Edits to a nanobody designed against a DUF7768 domain-containing protein

The target is a DUF7768 domain-containing protein from Nitrobacteraceae.

Target sequence: MQSIKLVVLESPYAGAVNDNVAYARRCLKDCALRGESAQASHLLLTQVLDDTKPDERALGIALGLAWREAAHYSVFYTDRGWSNGMQDALKSALEEKRPFKLRALDGSVKFPNPYLLPLNLYEAVDHSKAPANDA

Starting nanobody, numbered sequentially rather than by an antibody scheme: QVQLQESGGGLVQPGGSLRLSCAASGFTSSIALLRWYRQAPGEEREFVAFIIRYRDITNYADSVKGRFTISRDNGKNTLYLQMNSLKPEDTAVYFCVAITTSRRRSWGQGTQVTVSS

Predicted structure:
């Protein structure tokens, strides 16, 4: 029996914040329906920390890193493209050799700037779907 | 773009003390947190301690709690590790690490600490 996975959810935030928050909620539901316990910073830490204050931004970075180091893997949802924050998170995961998966809710996975693509990024594409409702 | 240089390592008897320093240069304003890691021969790197750049929030590996103290001087861009009651098990290369606001890591070159009778 497979254990429940603890994951970090990566999705865009800056720009169209309301749309990106709504998208992040859809991604979080997709994780939940897969039995993944996800931390989504845009639905948690950014609600209580002020990124315009240097100390709170540093704290948010430190707390987010702790989650990424403890999680089984990160999941990147790519339907709305790759924000600077997502690209930073991917680079960090590659440098630290932390596992990750790429997903799309609708259609195919989008890839970041090719200068960020390692040879094995295609192997990170998650082709699976959340299990269908049996009830 | 952050450069780190450790110093203060050496040979010490069990029960002795050492103070490691890590001087940061370059884009030091981008540093969010600082860590010490260590690596014994044939082993993987192991977390030792961290400190947040702007708050006195620290944490330590269980194996060093009560013996080691991490600190920083933001004015000098320097990270410290005071190591007391040293044991042979503390023998390792000690690395400082800066994690930046872009979540990237900068590693120092390491400094050797050897604890033997």
């Amino acid at each position: 029996m497979q254990s429940i996975k603890l994951v970090v959810l990566e999705s865009p935030y800056a720009g169209a914040v309301n749309d990106n928050v709504a998208y992040a909620r859809r991604c979080l539901k997709d994780c939940a329906l897969r039995g993944e316990s996800a931390q989504a910073s845009h639905l948690l830490l950014t609600q209580v920390l002020d990124d315009t204050k240097p100390d709170e931004r540093a704290l948010g970075i430190a707390l987010g890193l702790a989650w990424r180091e403890a999680a089984h893997y990160s999941v990147f949802y790519t339907d709305r493209g790759w924000s600077n924050g997502m690209q930073d998170a991917l680079k960090s995961a590659l440098e630290e050799k932390r596992p990750f998966k790429l997903r799309a809710l609708d259609g195919s996975v989008k890839f970041p700037n090719p200068y960020l693509l390692p040879l094995n990024l295609y192997e990170a594409v998650d082709h699976s779907k959340a299990p269908a409702n049996d009830a | 773009q952050v450069q780190l240089q450790e110093s203060g390592g050496g040979l010490v008897q069990p029960g002795g003390s050492l103070r490691l320093s890590c001087a940061a240069s370059g884009f030091t304003s981008s540093i969010a947190l600082l860590r010490w890691y260590r690596q014994a021969p044939g082993e993987e790197r192991e977390f030792v301690a961290f400190i947040i750049r702007y708050r006195d929030i620290t944490n330590y590996a269980d194996s060093v709690k009560g013996r080691f103290t991490i600190s920083r001087d933001n004015g000098k861009n320097t990270l410290y590790l005071q190591m007391n009651s040293l044991k042979p098990e503390d023998t390792a290369v000690y690395f400082c690490v800066a994690i930046t606001t872009s979540r990237r890591r900068s590693w120092g070159q390491g400094t050797q600490v050897t604890v033997s009778s």

Nothing here was measured, and all structures and effects on binding are a model's predictions.

The p.Leu33Ile mutant scores level with the starting design, which remains the running best. In the binder's CDR1, leucine rests against target Ala62, and isoleucine keeps that contact while also reaching target Ile61. Either aliphatic side chain seems to suit this nonpolar patch.

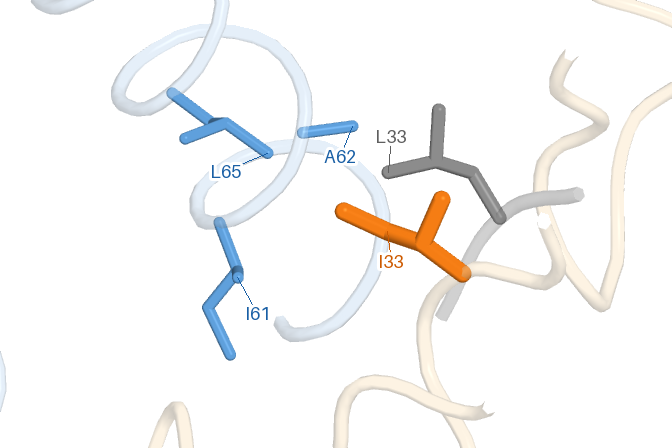
Binder edit p.Leu33Ile beside target Ile61, Ala62 and Leu65, with the old side chain gray, the new one orange and target residues blue. These views use one predicted model apiece and draw its polar contacts as dashes; the text follows the consensus of the predictions, so the two can differ.

With p.Ser102Arg, the design scores above the starting sequence and becomes the running best. Serine in CDR3 only grazes target Asp88, whereas arginine lies against it and forms a salt bridge. Greater reach and a complementary charge probably explain the gain.

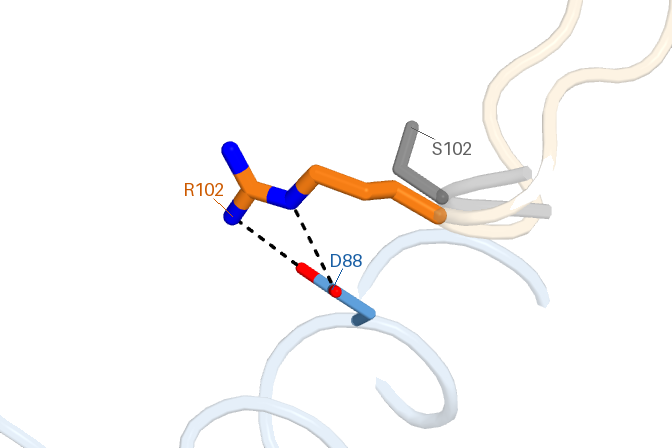
Binder edit p.Ser102Arg beside target Asp88.

The p.Arg102Tyr mutant scores below the running best, so arginine stays. Tyrosine gives up the salt bridge and hardly meets target Asp88, suggesting that size is no substitute for a polar group that engages the carboxylate.

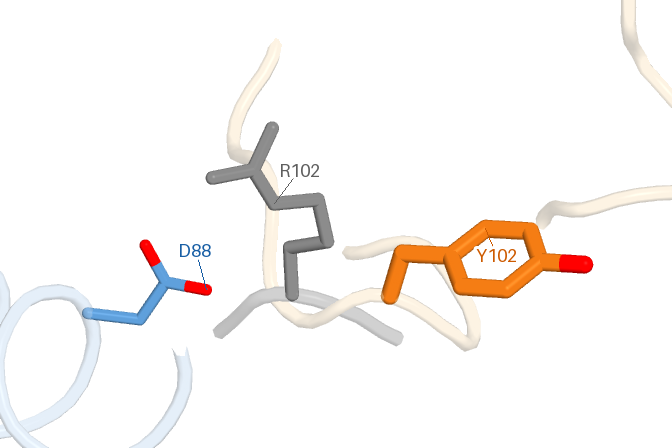
Binder edit p.Arg102Tyr beside target Asp88.

The pair p.Arg102His + p.Arg103Met scores far above the running best, and both edits are carried forward. Histidine stays against target Asp88, trading the salt bridge for a hydrogen bond. The binder's Arg103 had pressed a positive charge against target Arg68; methionine keeps that contact without the charge and extends to target Asp88, Ala89 and Ser92. Less repulsion and a broader fit are plausible causes, although this comparison cannot divide the credit between the edits.

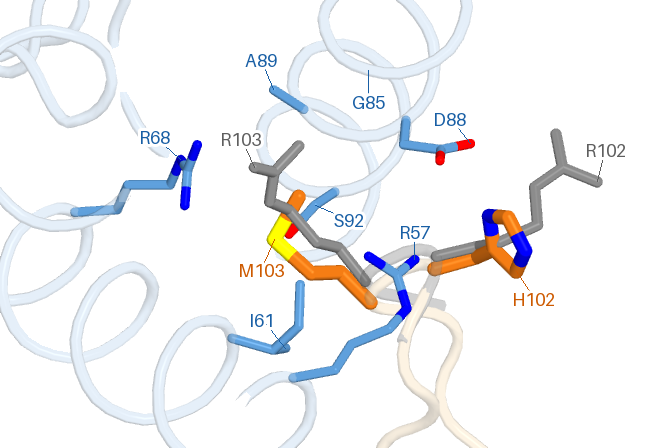
Binder edits p.Arg102His + p.Arg103Met among target Arg57, Ile61, Arg68, Asp88, Ala89 and Ser92.

The p.Ile99Leu mutant scores far below the running best and is dropped. Both isomers sit against target Leu65 from CDR3, but with leucine the binder's Ile52 loses contact with target Ala62. Isoleucine branches closer to the backbone, and that shape may matter for seating the rest of the binder.

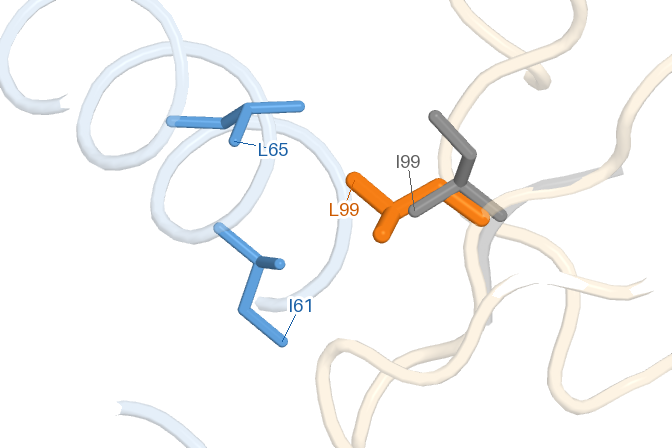
Binder edit p.Ile99Leu beside target Ile61 and Leu65.

Combining p.His102Ser + p.Met103Tyr gives a design that scores below the running best, and neither edit is kept. Serine touches target Asp88 without histidine's hydrogen bond. Tyrosine lies against target Ile61, Leu65 and Arg68, hydrogen bonds to Arg68 and makes a backbone hydrogen bond with target Ser92, but gives up methionine's packing on Asp88, Ala89 and Ser92. The new bonds apparently do not make up for these losses.

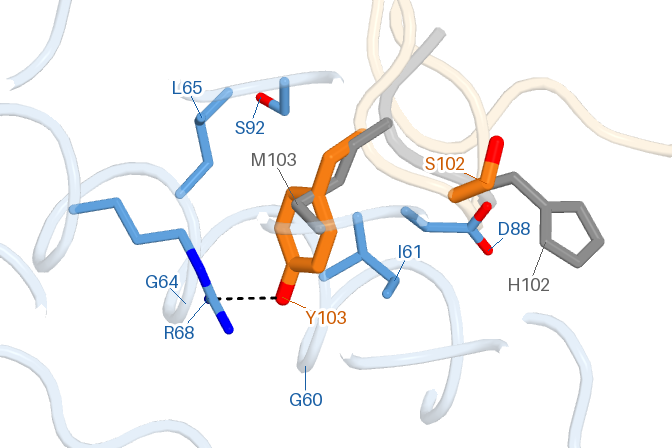
Binder edits p.His102Ser + p.Met103Tyr among target Ile61, Leu65, Arg68, Asp88 and Ser92.

On its own, p.Met103Tyr scores far below the running best, so methionine stays. The ring again lies toward target Ile61 and Leu65 and hydrogen bonds to target Arg68, leaving Asp88, Ala89 and Ser92. This isolates a cost at binder position 103, perhaps because a rigid ring cannot follow the surface as methionine does. The drop was smaller with serine at 102, so histidine is not necessarily preferred in every context.

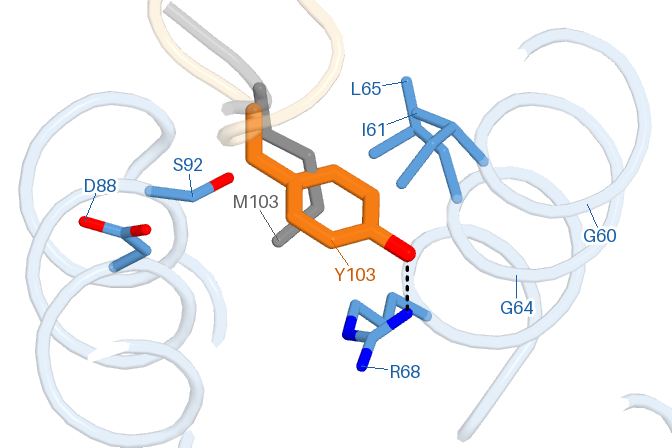
Binder edit p.Met103Tyr among target Ile61, Leu65, Arg68, Asp88 and Ser92.

The p.Ile99Glu + p.Thr101Ile mutant scores far below the running best and is set aside. Glutamate still touches target Leu65, but brings a negative charge to that greasy side chain and close to target Glu69. Isoleucine at 101 meets target Arg57 just as threonine did. Elsewhere, binder Leu33 leaves target Ala62, and binder Met103 trades target Ser92 for Leu65. The misplaced charge is the likelier culprit, though the edits are not separated.

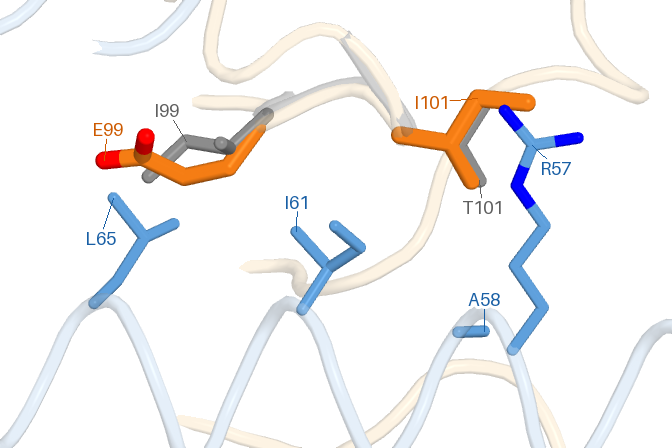
Binder edits p.Ile99Glu + p.Thr101Ile beside target Arg57, Ala58, Ile61 and Leu65.

For p.Ile99Met + p.Arg105His, the design scores far below the running best, which stands. Methionine keeps the contact with target Leu65. In CDR3, Arg105 had formed salt bridges with target Glu69 and Glu96, while histidine only touches and hydrogen bonds to Glu96. The binder's Ala32 also loses target Ile61, and its Leu33 and Ile52 lose target Ala62. Both the missing charge and looser nonpolar packing could contribute.

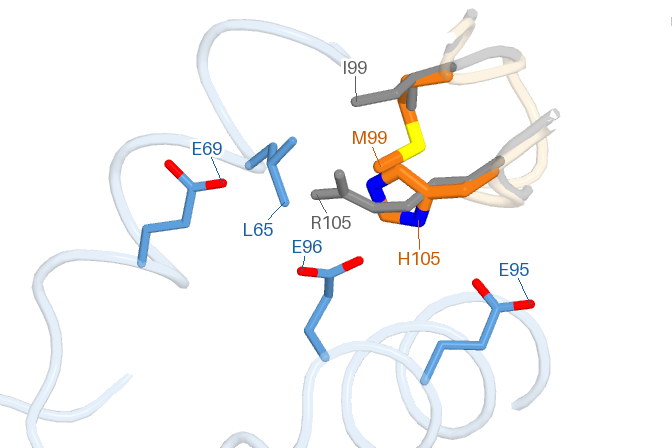
Binder edits p.Ile99Met + p.Arg105His beside target Leu65, Glu69, Glu95 and Glu96.

The p.Ile52Leu mutant scores about even with the running best, and isoleucine is retained. Either residue in CDR2 rests on target Ala62. The swap that was costly at binder position 99 seems tolerated here, where branching may matter less.

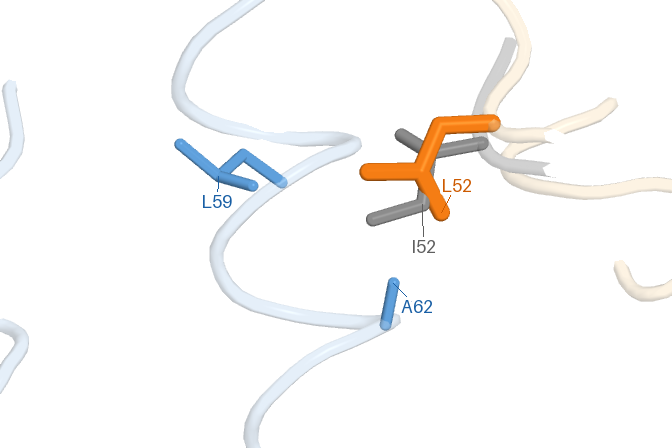
Binder edit p.Ile52Leu beside target Leu59 and Ala62.

Together, p.Tyr54Ser + p.Arg105Trp score far below the running best and are discarded. The binder's Tyr54, in CDR2, had covered target Pro54, Asp55 and Ala58; serine reaches only Asp55, hydrogen bonding to its backbone. Tryptophan leans on target Glu96 but cannot replace either of arginine's salt bridges. Binder Ala32 and Thr101 also lose contacts with target Ile61 and Arg57, respectively. Either edit could account for the drop.

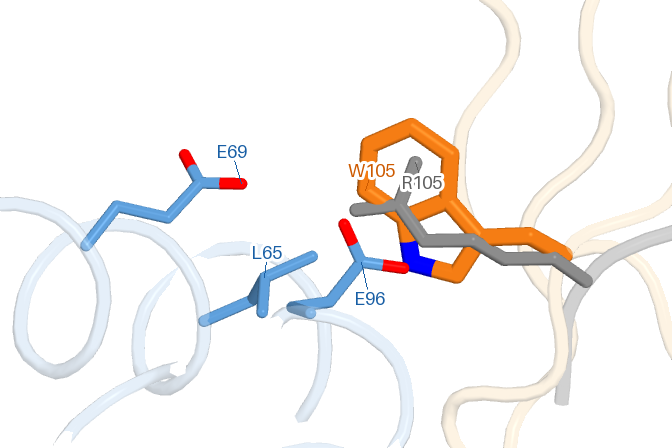
Binder edit p.Arg105Trp beside target Leu65, Glu69 and Glu96.

The p.Leu33Tyr + p.Arg55Leu mutant scores far below the running best and is not pursued. Tyrosine still meets target Ala62, but binder Ile52 shifts from there to target Ala58, perhaps crowded by the ring. In CDR2, Arg55 had formed a salt bridge with target Asp55 and touched target Leu59; leucine merely sits against the aspartate. The lost ion pair is a plausible cost, though it is not tested alone.

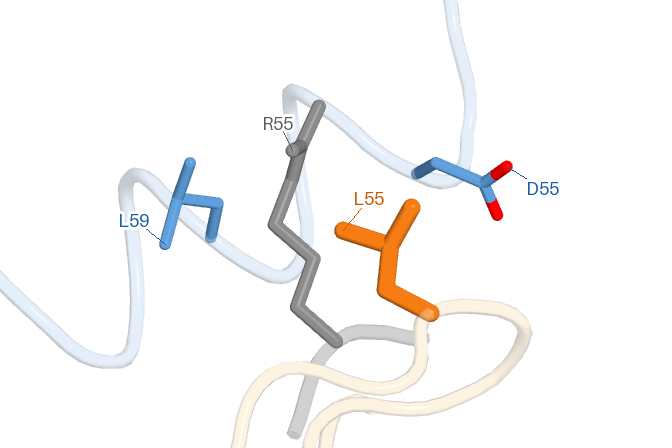
Binder edit p.Arg55Leu beside target Asp55 and Leu59.

With p.Met103Lys, the design scores far below the running best, so methionine is kept. Lysine touches target Ile61 and Arg68 and makes a backbone hydrogen bond with target Ser92, but restores the positive charge beside Arg68. Methionine's wider packing goes, and binder His102 no longer rests against target Asp88. Since both side chains are long and flexible, the result suggests that neutrality matters here as well as shape.

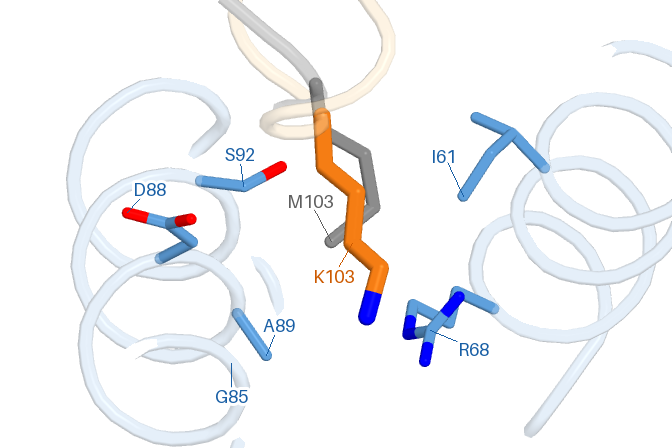
Binder edit p.Met103Lys among target Ile61, Arg68, Asp88, Ala89 and Ser92.

The pair p.Ile52Val + p.Tyr54Thr scores below the running best and is left behind. Valine contacts target Ala58 instead of Ala62. Threonine touches and hydrogen bonds to target Asp55 but lacks the ring's reach to target Pro54 and Ala58. The two smaller side chains probably cover this helical surface less well.

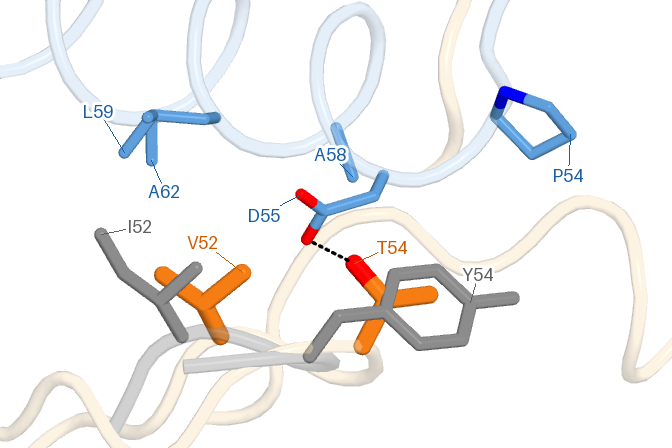
Binder edits p.Ile52Val + p.Tyr54Thr beside target Pro54, Asp55, Ala58, Leu59 and Ala62.

The p.Tyr54Pro + p.Met103Arg mutant scores far below the running best and is dropped. The model cannot place it reliably on the target, so no new contacts can be read. Proline removes the ring and constrains CDR2, while arginine could again repel target Arg68, but both explanations are conjecture.

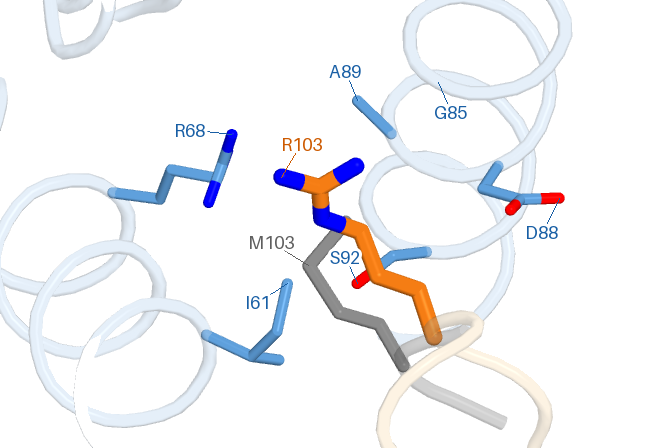
Binder edit p.Met103Arg among target Ile61, Arg68, Asp88, Ala89 and Ser92.

The single edit p.Tyr54Lys scores far below the running best, and tyrosine stays. Lysine touches target Asp55 without forming a salt bridge and misses target Pro54 and Ala58, while binder Thr101 parts from target Arg57. This position appears to benefit more from tyrosine's broad coverage than from a charge opposite to the aspartate's.

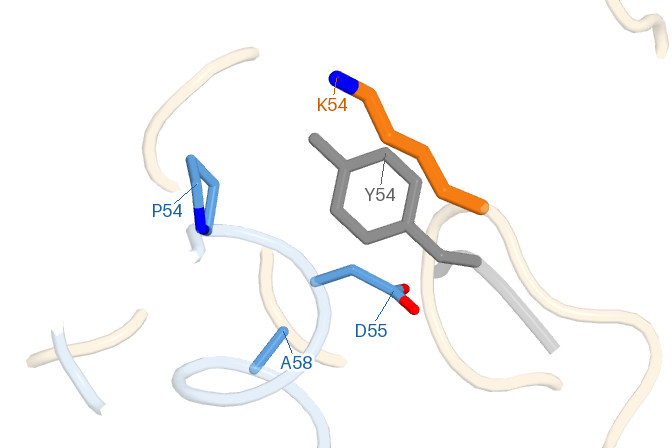
Binder edit p.Tyr54Lys beside target Pro54, Asp55 and Ala58.

With p.Arg35Tyr + p.Met103Val, the design scores far below the running best, and neither edit is adopted. Its placement is too uncertain for contacts to explain the result. Tyrosine cannot make the salt bridge that the binder's CDR1 Arg35 had with target Glu69, and valine may be too short to span methionine's site.

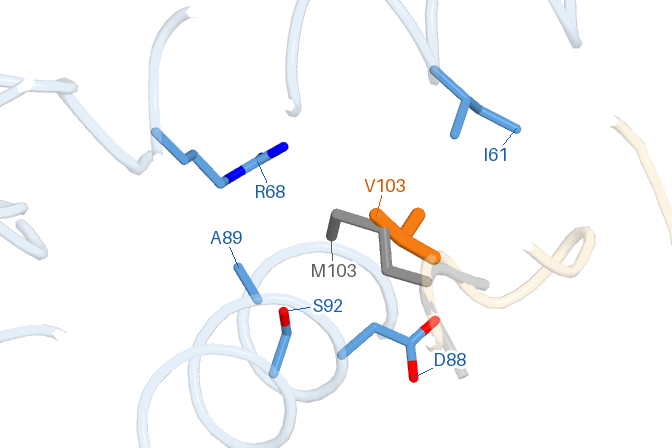
Binder edit p.Met103Val among target Ile61, Arg68, Asp88, Ala89 and Ser92.

The p.Tyr54Trp + p.Ile99Met mutant scores far below the running best and is discarded. Despite its larger ring, tryptophan touches only target Asp55, losing Pro54 and Ala58. Methionine keeps target Leu65, but binder Leu33 and Ile52 leave target Ala62, and binder Met103 leaves target Asp88. Every replacement of Ile99 has come with some loss at Ala62, hinting that it supports this packing, although tryptophan may share the blame.

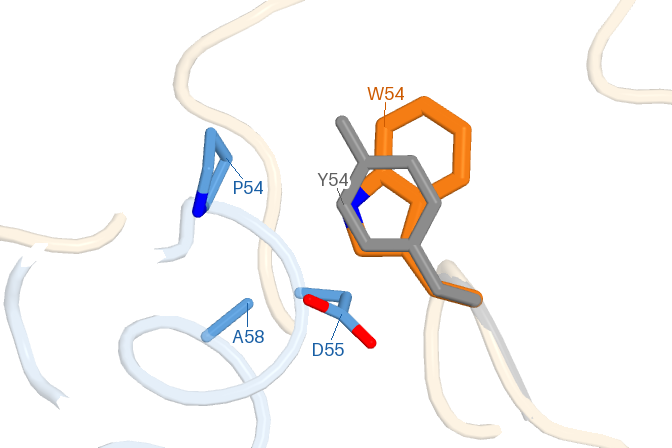
Binder edit p.Tyr54Trp beside target Pro54, Asp55 and Ala58.

The overall best is the starting nanobody with p.Ser102His + p.Arg103Met. It scores far above the start, and its predicted interface is moderately confident.

Final sequence: QVQLQESGGGLVQPGGSLRLSCAASGFTSSIALLRWYRQAPGEEREFVAFIIRYRDITNYADSVKGRFTISRDNGKNTLYLQMNSLKPEDTAVYFCVAITTHMRRSWGQGTQVTVSS

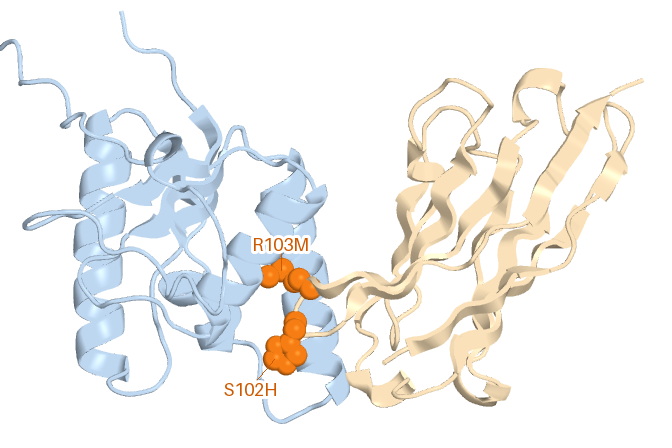
The final complex, with the target pale blue, the binder pale orange and side chains that differ from the start as orange spheres.

The predictions favor a binder that covers the target's helical nonpolar patch closely and meets the surrounding acids with polar or positive groups. Binder position 99 favors isoleucine against target Leu65, positions 33 and 52 each accept leucine or isoleucine against target Ala62, and position 54 favors tyrosine across target Pro54, Asp55 and Ala58. Position 103 favors neutral, flexible methionine, spanning target Arg68, Asp88, Ala89 and Ser92, beside a residue at 102 that can bond to Asp88, such as histidine or arginine.

The best design also pairs binder Arg35 with target Glu69, binder Arg55 with target Asp55, binder Arg104 with target Asp88 and Glu95, and binder Arg105 with target Glu69 and Glu96. These arginines seem worth keeping, though none was changed alone and Arg104 was never varied. The predictions argue against positive charge or tyrosine at 103, against even conservative replacement of Ile99, and against trading the broad packing of Tyr54 or Met103 for an extra hydrogen bond.